Substitutions in a minibinder against a Streptomyces ricin B lectin domain-containing protein

The target is a ricin B lectin domain-containing protein from Streptomyces.

Target sequence: MARIIRAALAMAGSVAALAGGMTTAHAADTAPLSAAPAAETVVQLQVAGSGKCLDIPGASKADGKRAQQYTCNGTNAQQWRTVPVDKSAFELRSVASGKCLEVRRESTEVRAEVGQWGCKGLKHQRWQFVLVDPVEKLFQLRPTHVKDRCLDIPGGKKDNGVLAQQWYCNQTPAQLWRITPVSPAK

Starting binder sequence: SVVEEVIREKEEEIERLKKEGSKQAKAMIEILRFLIEILKGIKLYPQKDGSTIVIMRVHTWVLVFTAKNPEDMRHKLKAYLTLAIPLKDHQ

Co-folded model of the target and the binder:
């Protein structure tokens, strides 16, 4: 498990007046403070084509709610907690709902719906970030249950409310994403 | 070590990119150098159960994880280095 911690060096030691035992104070002196669980990195995901953010409409907590692009507004509907999993992939958990970004029904097809659902630990709810444009620092977001599929805004449309989809990876601005950390400490 | 192997892989990629000379290659080289500096500053705390606690410092950000074994270490390093890229010029 991983977390981001500001450079907080000391944990307040528990002074435990317990009978007969070694205190945790000696163990705390040798253990790094950062061994305690930390919040995972929260990010904004901005698609290059429109400059809009990946968004859960209305900050919905419902399973099956489709992700959309929407004007970046800094709300928790547009914030995603990156949770590392095996094989260099991440869950992307909506800050608003705690649910996982997924390709609906594990579909391998283009035009498949992308939305939120309760996290199940399955490959269609896991994403790899692939740096494609090192000058602009733009990434593909690839679901891990299938090859040659990318998170995409259909037709490169620029309107609010355009629903995200799974599409062929084609390196166009409609499927290239800028990742912006929201806060250094939490 | 896994950290040294990942550093070496990035150094080799830099050498290949130096031959290209494009704007994209130069930008990638700068990213790779930044990631190598992060890797060189990494702190490792081996645990009694064979796992390792890993601390990566990126400016004011601190990324912490536990690696169960060397293979797990490699996968998590690569994932977290990817998350470090947006932080390069952020702060």
């Amino acid at each position: 498990m991983a977390r981001i911690i500001r450079a907080a060096l000391a944990m307040a030691g528990s002074v435990a007046a317990l009978a007969g035992g070694m205190t945790t104070a000696h163990a705390a002196d040798t253990a790094p403070l950062s061994a305690a669980p930390a919040a995972e990195t929260v990010v904004q995901l901005q698609v290059a084509g429109s400059g809009k953010c990946l968004d859960i409409p209305g900050a919905s907590k419902a399973d099956g709610k489709r992700a959309q692009q929407y004007t970046c507004n800094g709300t928790n509907a547009q914030q995603w907690r990156t949770v590392p999993v095996d094989k260099s992939a991440f869950e992307l958990r909506s800050v608003a709902s705690g649910k996982c970004l997924e390709v609906r029904r594990e579909s391998t097809e283009v035009r498949a719906e992308v939305g939120q659902w309760g996290c199940k630990g399955l490959k269609h709810q896991r994403w790899q970030f692939v740096l494609v444009d090192p000058v602009e620092k733009l990434f593909q977001l690839r679901p891990t249950h299938v090859k040659d599929r990318c998170l995409d805004i259909p037709g490169g449309k620029k309107d609010n409310g355009v629903l995200a989809q799974q599409w062929y990876c084609n390196q166009t601005p409609a499927q290239l994403w800028r990742i912006t950390p929201v806060s250094p400490a939490k | 070590s896994v950290v040294e192997e990942v550093i070496r892989e990035k150094e080799e990629e830099i050498e290949r990119l130096k031959k290209e000379g494009s704007k994209q290659a130069k930008a990638m080289i700068e990213i790779l150098r930044f990631l190598i500096e992060i890797l060189k500053g990494i702190k490792l705390y081996p645990q009694k159960d064979g796992s390792t606690i890993v601390i990566m410092r990126v400016h004011t950000w601190v990324l912490v994880f536990t690696a169960k074994n060397p293979e797990d270490m490699r996968h998590k390093l690569k994932a977290y280095l990817t998350l470090a890229i947006p932080l390069k010029d952020h702060q």

Nothing here is measured in a lab: every structure and every effect is a computed prediction.

1. With lysine in place of the binder's Tyr80, predicted recognition of the target is far poorer. The tyrosine, in helix 3, lies against target Ala2 and Pro84, whereas the mutant cannot be placed reliably on the target. A flexible, charged chain is probably a poor replacement for a ring beside these nonpolar residues. Tyr80 stays.

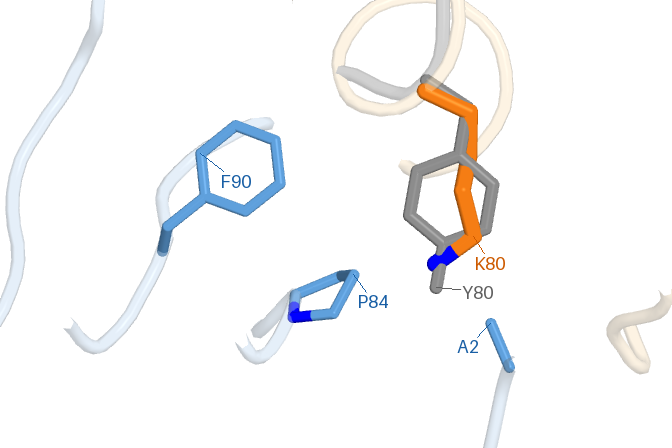
Lysine (orange) in place of Tyr80 (gray), overlaid on the earlier pose, with target Ala2, Pro84 and Phe90 in blue. Only one of the repeated predictions is pictured each time, with dashes for its possible hydrogen bonds; a bond that most other predictions lack is treated as absent in the text.

2. Predicted binding is improved with arginine in place of Trp61, in binder strand 3. The tryptophan touches target Pro181, Ser183 and Pro184, while the arginine finds no consistent partner. The binder repositions, and its Tyr80 reaches target Ala38. Removing the bulky ring may allow better seating, though the contacts do not settle this. This mutant becomes the best design so far.

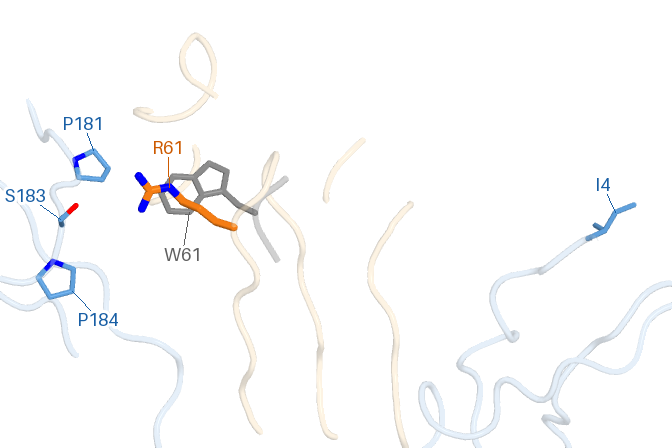
Arginine in place of Trp61, with target Pro181, Ser183 and Pro184.

3. Leucine in place of Ile85, in helix 3, makes for a much worse predicted binder. Isoleucine rests against target Lys137 and Phe139; as the binder moves, leucine keeps the first but trades the second for target Leu131. The two side chains are equal in size, so the position of the branch seems to matter. Ile85 is kept.

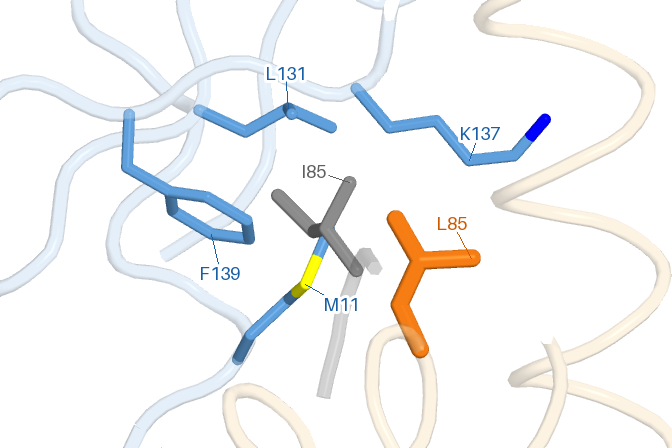
Leucine in place of Ile85, with target Leu131, Lys137 and Phe139.

4. With glutamine in place of Ile31, in binder helix 2, computed binding is reduced. Isoleucine leans on target Pro134, whereas glutamine hydrogen-bonds to that proline's backbone and touches target Leu131. The binder resettles, gaining contacts through its Tyr80, Asp89 and His90, while its Tyr45 leaves target Thr30. The gains apparently do not repay the loss of a nonpolar side chain, and Ile31 remains.

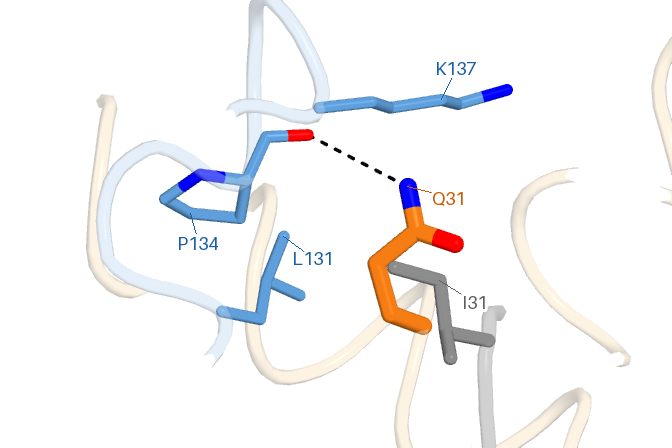
Glutamine in place of Ile31, with target Leu131, Pro134 and Lys137.

5. Tryptophan in place of Pro46, in strand 1, is expected to leave the binder holding the target far less tightly. The proline makes no lasting contact with the target, yet the mutant has no dependable binding position. Contacts do not explain this; the binder's own fold may be disturbed. The substitution is dropped.

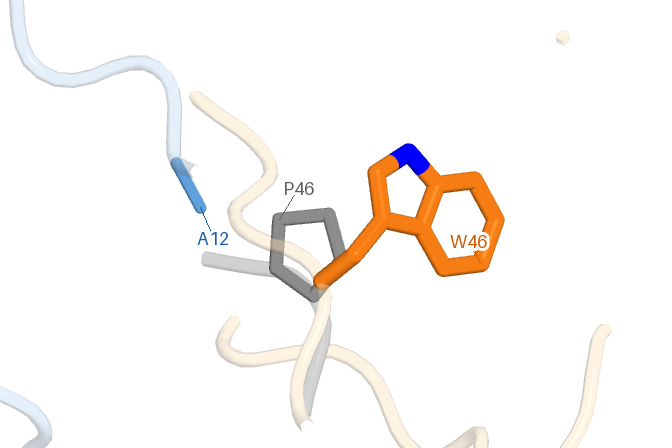
Tryptophan in place of Pro46, overlaid on the earlier pose, with target Ala12.

6. In the mutant with methionine in place of Ala79, predicted recognition is essentially intact. This helix 3 alanine meets target Ser88 and Phe90, and methionine also reaches target Pro84. The binder moves, however, and its Tyr45, His75 and Tyr80 lose target Thr30, Lys87 and Ala38, respectively. Gain and losses may cancel, and Ala79 is retained.

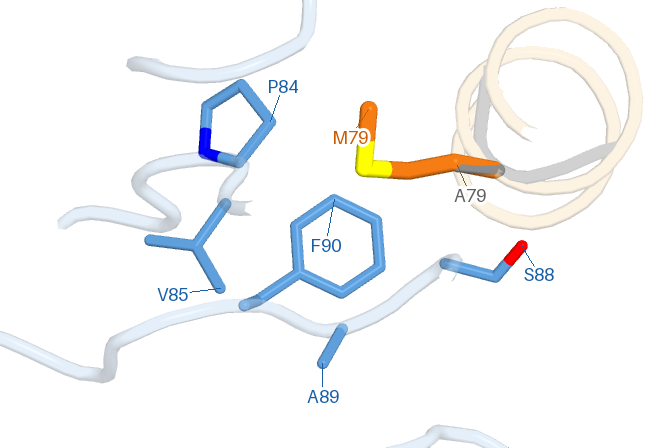
Methionine in place of Ala79, with the earlier binder overlaid on the new pose beside target Pro84, Ser88 and Phe90.

7. With isoleucine in place of Gln24 and valine in place of Ile55, modelled binding is severely impaired. Binder Gln24, in helix 2, only grazes target Pro134 and Val135, and binder Ile55, in strand 2, has no regular partner on the target. The mutant's placement is uncertain, and this pair alone cannot show which substitution is responsible. Neither is kept.

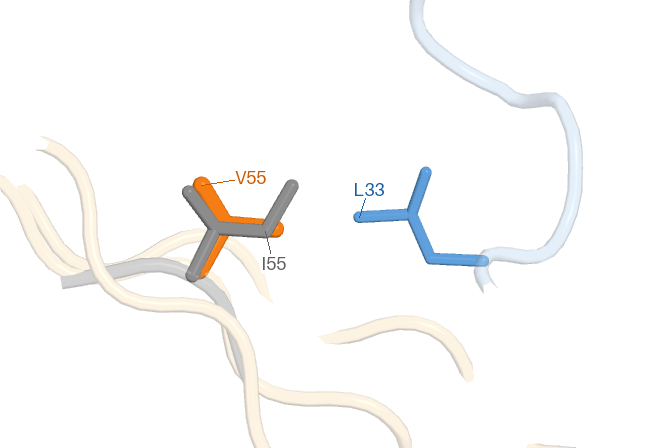
Valine in place of Ile55, overlaid on the earlier pose, with target Leu33.

8. Tryptophan in place of Ala27 is predicted to make a far worse binder. The alanine's methyl group, on helix 2, sits against target Pro134 and Val135, and with tryptophan no convincing complex emerges. The helix probably approaches this target loop too closely to admit a large ring. Ala27 stays.

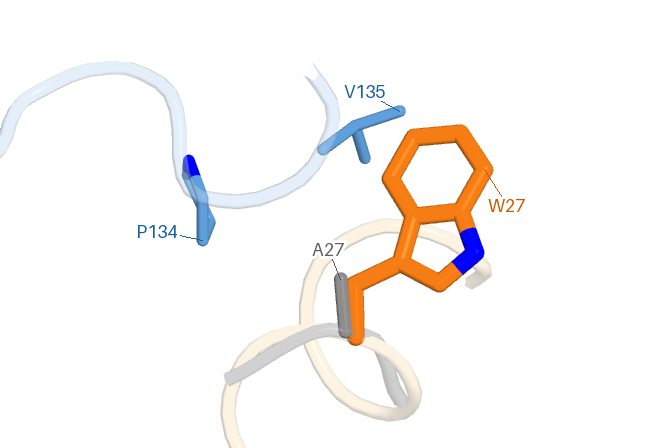
Tryptophan in place of Ala27, overlaid on the earlier pose, with target Pro134 and Val135.

9. With isoleucine in place of the binder's Thr82, predicted binding is enhanced. The threonine, in helix 3, touches target Phe129 and Phe139. In the adjusted complex, isoleucine keeps only the first, and binder Tyr80 leaves target Ala38. A wholly nonpolar side chain likely suits this aromatic surface, suggesting that the kind of contact can matter more than the number. The substitution is carried forward.

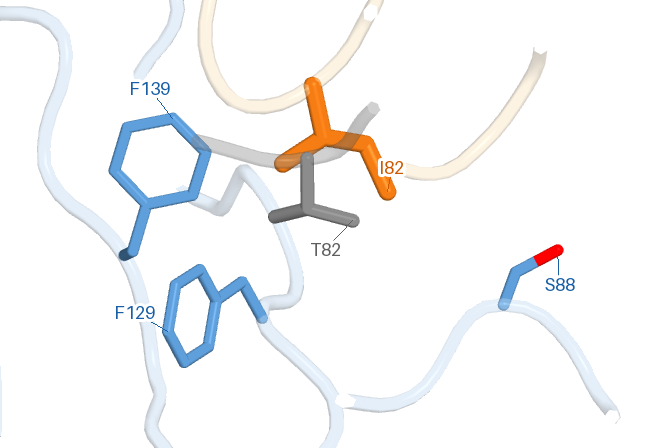
Isoleucine in place of binder Thr82, with target Ser88, Phe129 and Phe139.

10. Asparagine in place of the new Ile82 is expected to leave the binder attached much less tightly. Nonpolar contact with target Phe129 gives way to a hydrogen bond to its backbone. As the binder moves, its Leu63 loses target Ala38 and its Ile85 loses target Lys137. Isoleucine outranks both threonine and asparagine here, consistent with a hydrophobic preference, and is kept.

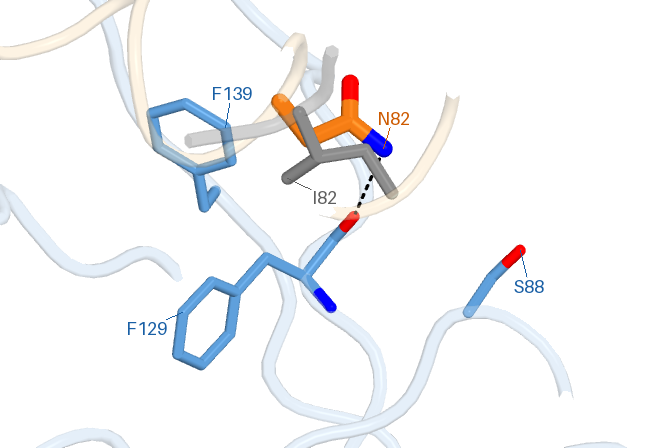
Asparagine in place of Ile82, with target Ser88, Phe129 and Phe139.

11. With valine in place of Ile55 on its own, computed recognition is about the same. The binder settles differently, letting this strand 2 position, previously without a stable partner, touch target Pro32. This points to the Gln24 substitution as the likelier problem in mutant 7, although the binder has since acquired Ile82. The valine is not adopted.

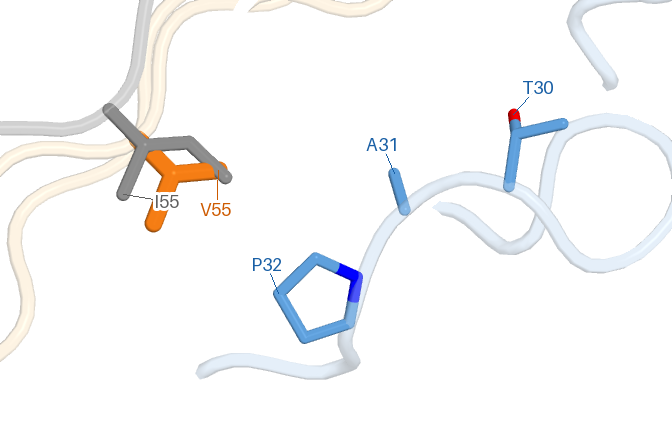
Valine in place of Ile55, with target Thr30, Ala31 and Pro32.

12. Predicted binding is greatly impaired with tyrosine in place of Leu83, in binder helix 3. Leucine fits against target Thr82, Phe90 and Phe129. Tyrosine exchanges the last for target Thr41 and hydrogen-bonds to target Thr82, while the displaced binder regains target Ala38 through Tyr80. The larger, more polar side chain presumably fits poorly despite its hydrogen bond. Leu83 remains.

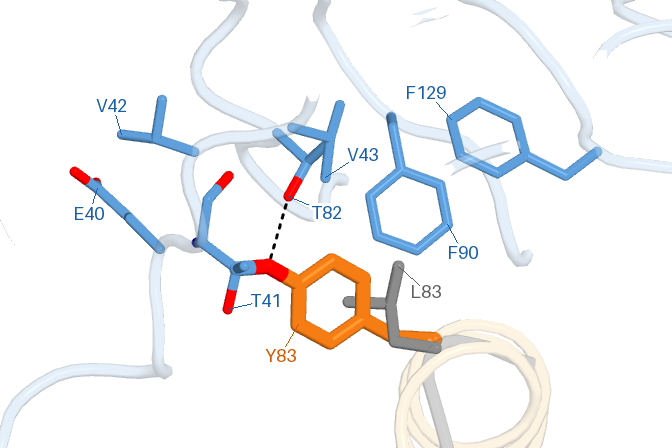
Tyrosine in place of Leu83, with target Thr41, Thr82, Phe90 and Phe129.

13. Arginine in place of Tyr80 makes for a worse binder in the prediction. The ring rests on target Pro84, whereas arginine merely brushes target Ala39 and Pro84. With the accompanying movement, binder His90 meets target Pro181 and binder Ile85 leaves target Lys137. As with lysine, a long cationic chain seems inferior to the ring, so Tyr80 stays.

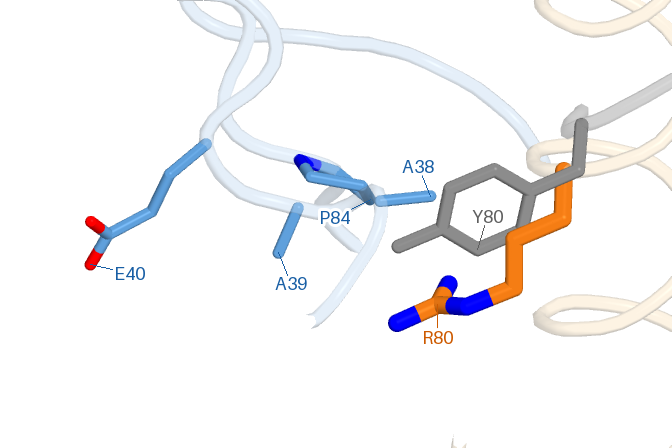
Arginine in place of Tyr80, with target Ala38, Ala39, Glu40 and Pro84.

14. With phenylalanine in place of Leu63 and isoleucine in place of Pro86, modelled binding is enhanced. Binder position 63, in strand 3, touches target Ala38 either way. In helix 3, proline contacts target Phe139 and Ile179, and isoleucine adds target Phe129 and Pro181. The reseated binder gains contacts from Ile31 to target Lys137 and from His75 and Lys78 to target Ser88. Its Leu83 loses target Thr82 and Phe129, and its Ile85 loses target Lys137. Fuller hydrophobic coverage or a more regular helix may help, but neither substitution is tested alone. Both are carried forward.

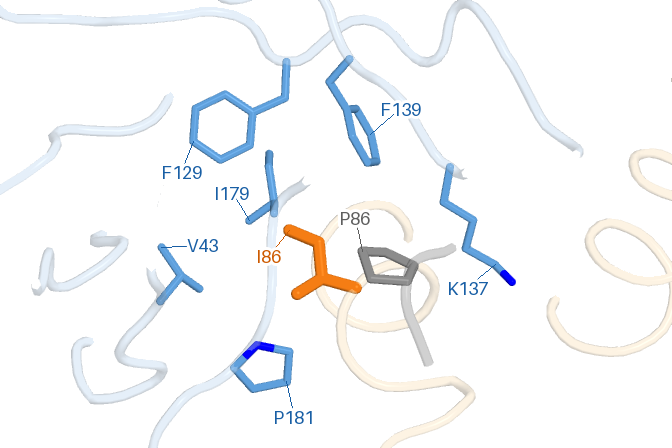
Isoleucine in place of Pro86, with target Phe129, Phe139, Ile179 and Pro181.

15. Threonine in place of Lys78 is expected to leave the binder holding on about as tightly as the best design so far. Both side chains touch target Ser88 from helix 3, despite some movement of the binder, so the charge seems dispensable. Lys78 is retained.

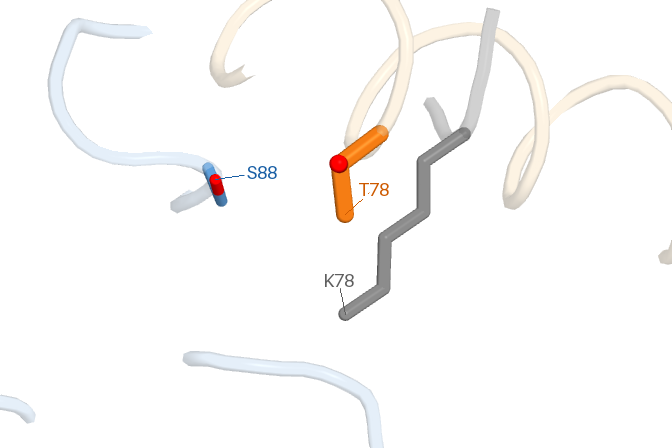
Threonine in place of Lys78, with target Ser88.

The best design overall is mutant 14, which carries Arg61, Phe63, Ile82 and Ile86. It is predicted to bind far better than the starting design, and its interface is modelled with confidence.

Final binder sequence: SVVEEVIREKEEEIERLKKEGSKQAKAMIEILRFLIEILKGIKLYPQKDGSTIVIMRVHTRVFVFTAKNPEDMRHKLKAYLILAIILKDHQ

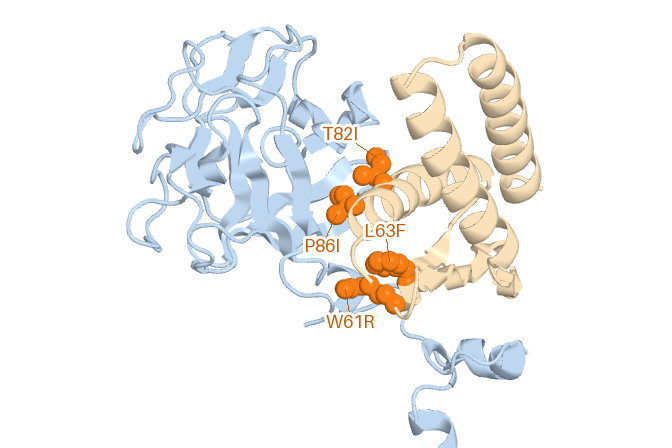
The final complex, with the target pale blue, the binder pale orange and side chains that differ from the start as orange spheres.

The predictions favor a binder whose helix 3 lays nonpolar side chains across the target's strands. Binder Ala79, Ile82 and Leu83 meet target Phe90, Tyr80 sets a ring on target Pro84, and Ile86 spans target Phe129, Phe139, Ile179 and Pro181. On binder helix 2, a small Ala27 and nonpolar Met28 and Ile31 suit the loop around target Pro134. Polar links complete the interface: binder His75 and Arg61 hydrogen-bond to target Ser88 and Thr41, respectively, and binder Asp89 forms a salt bridge with target Lys137.

On the binder, the predictions disfavor positive charge at 80, polar side chains at 31 and 82, tyrosine at 83, leucine at 85, tryptophan at 27, 46 and 61, and probably isoleucine at 24. At positions 31, 82 and 83, they prefer a well-fitting nonpolar side chain to an added hydrogen bond.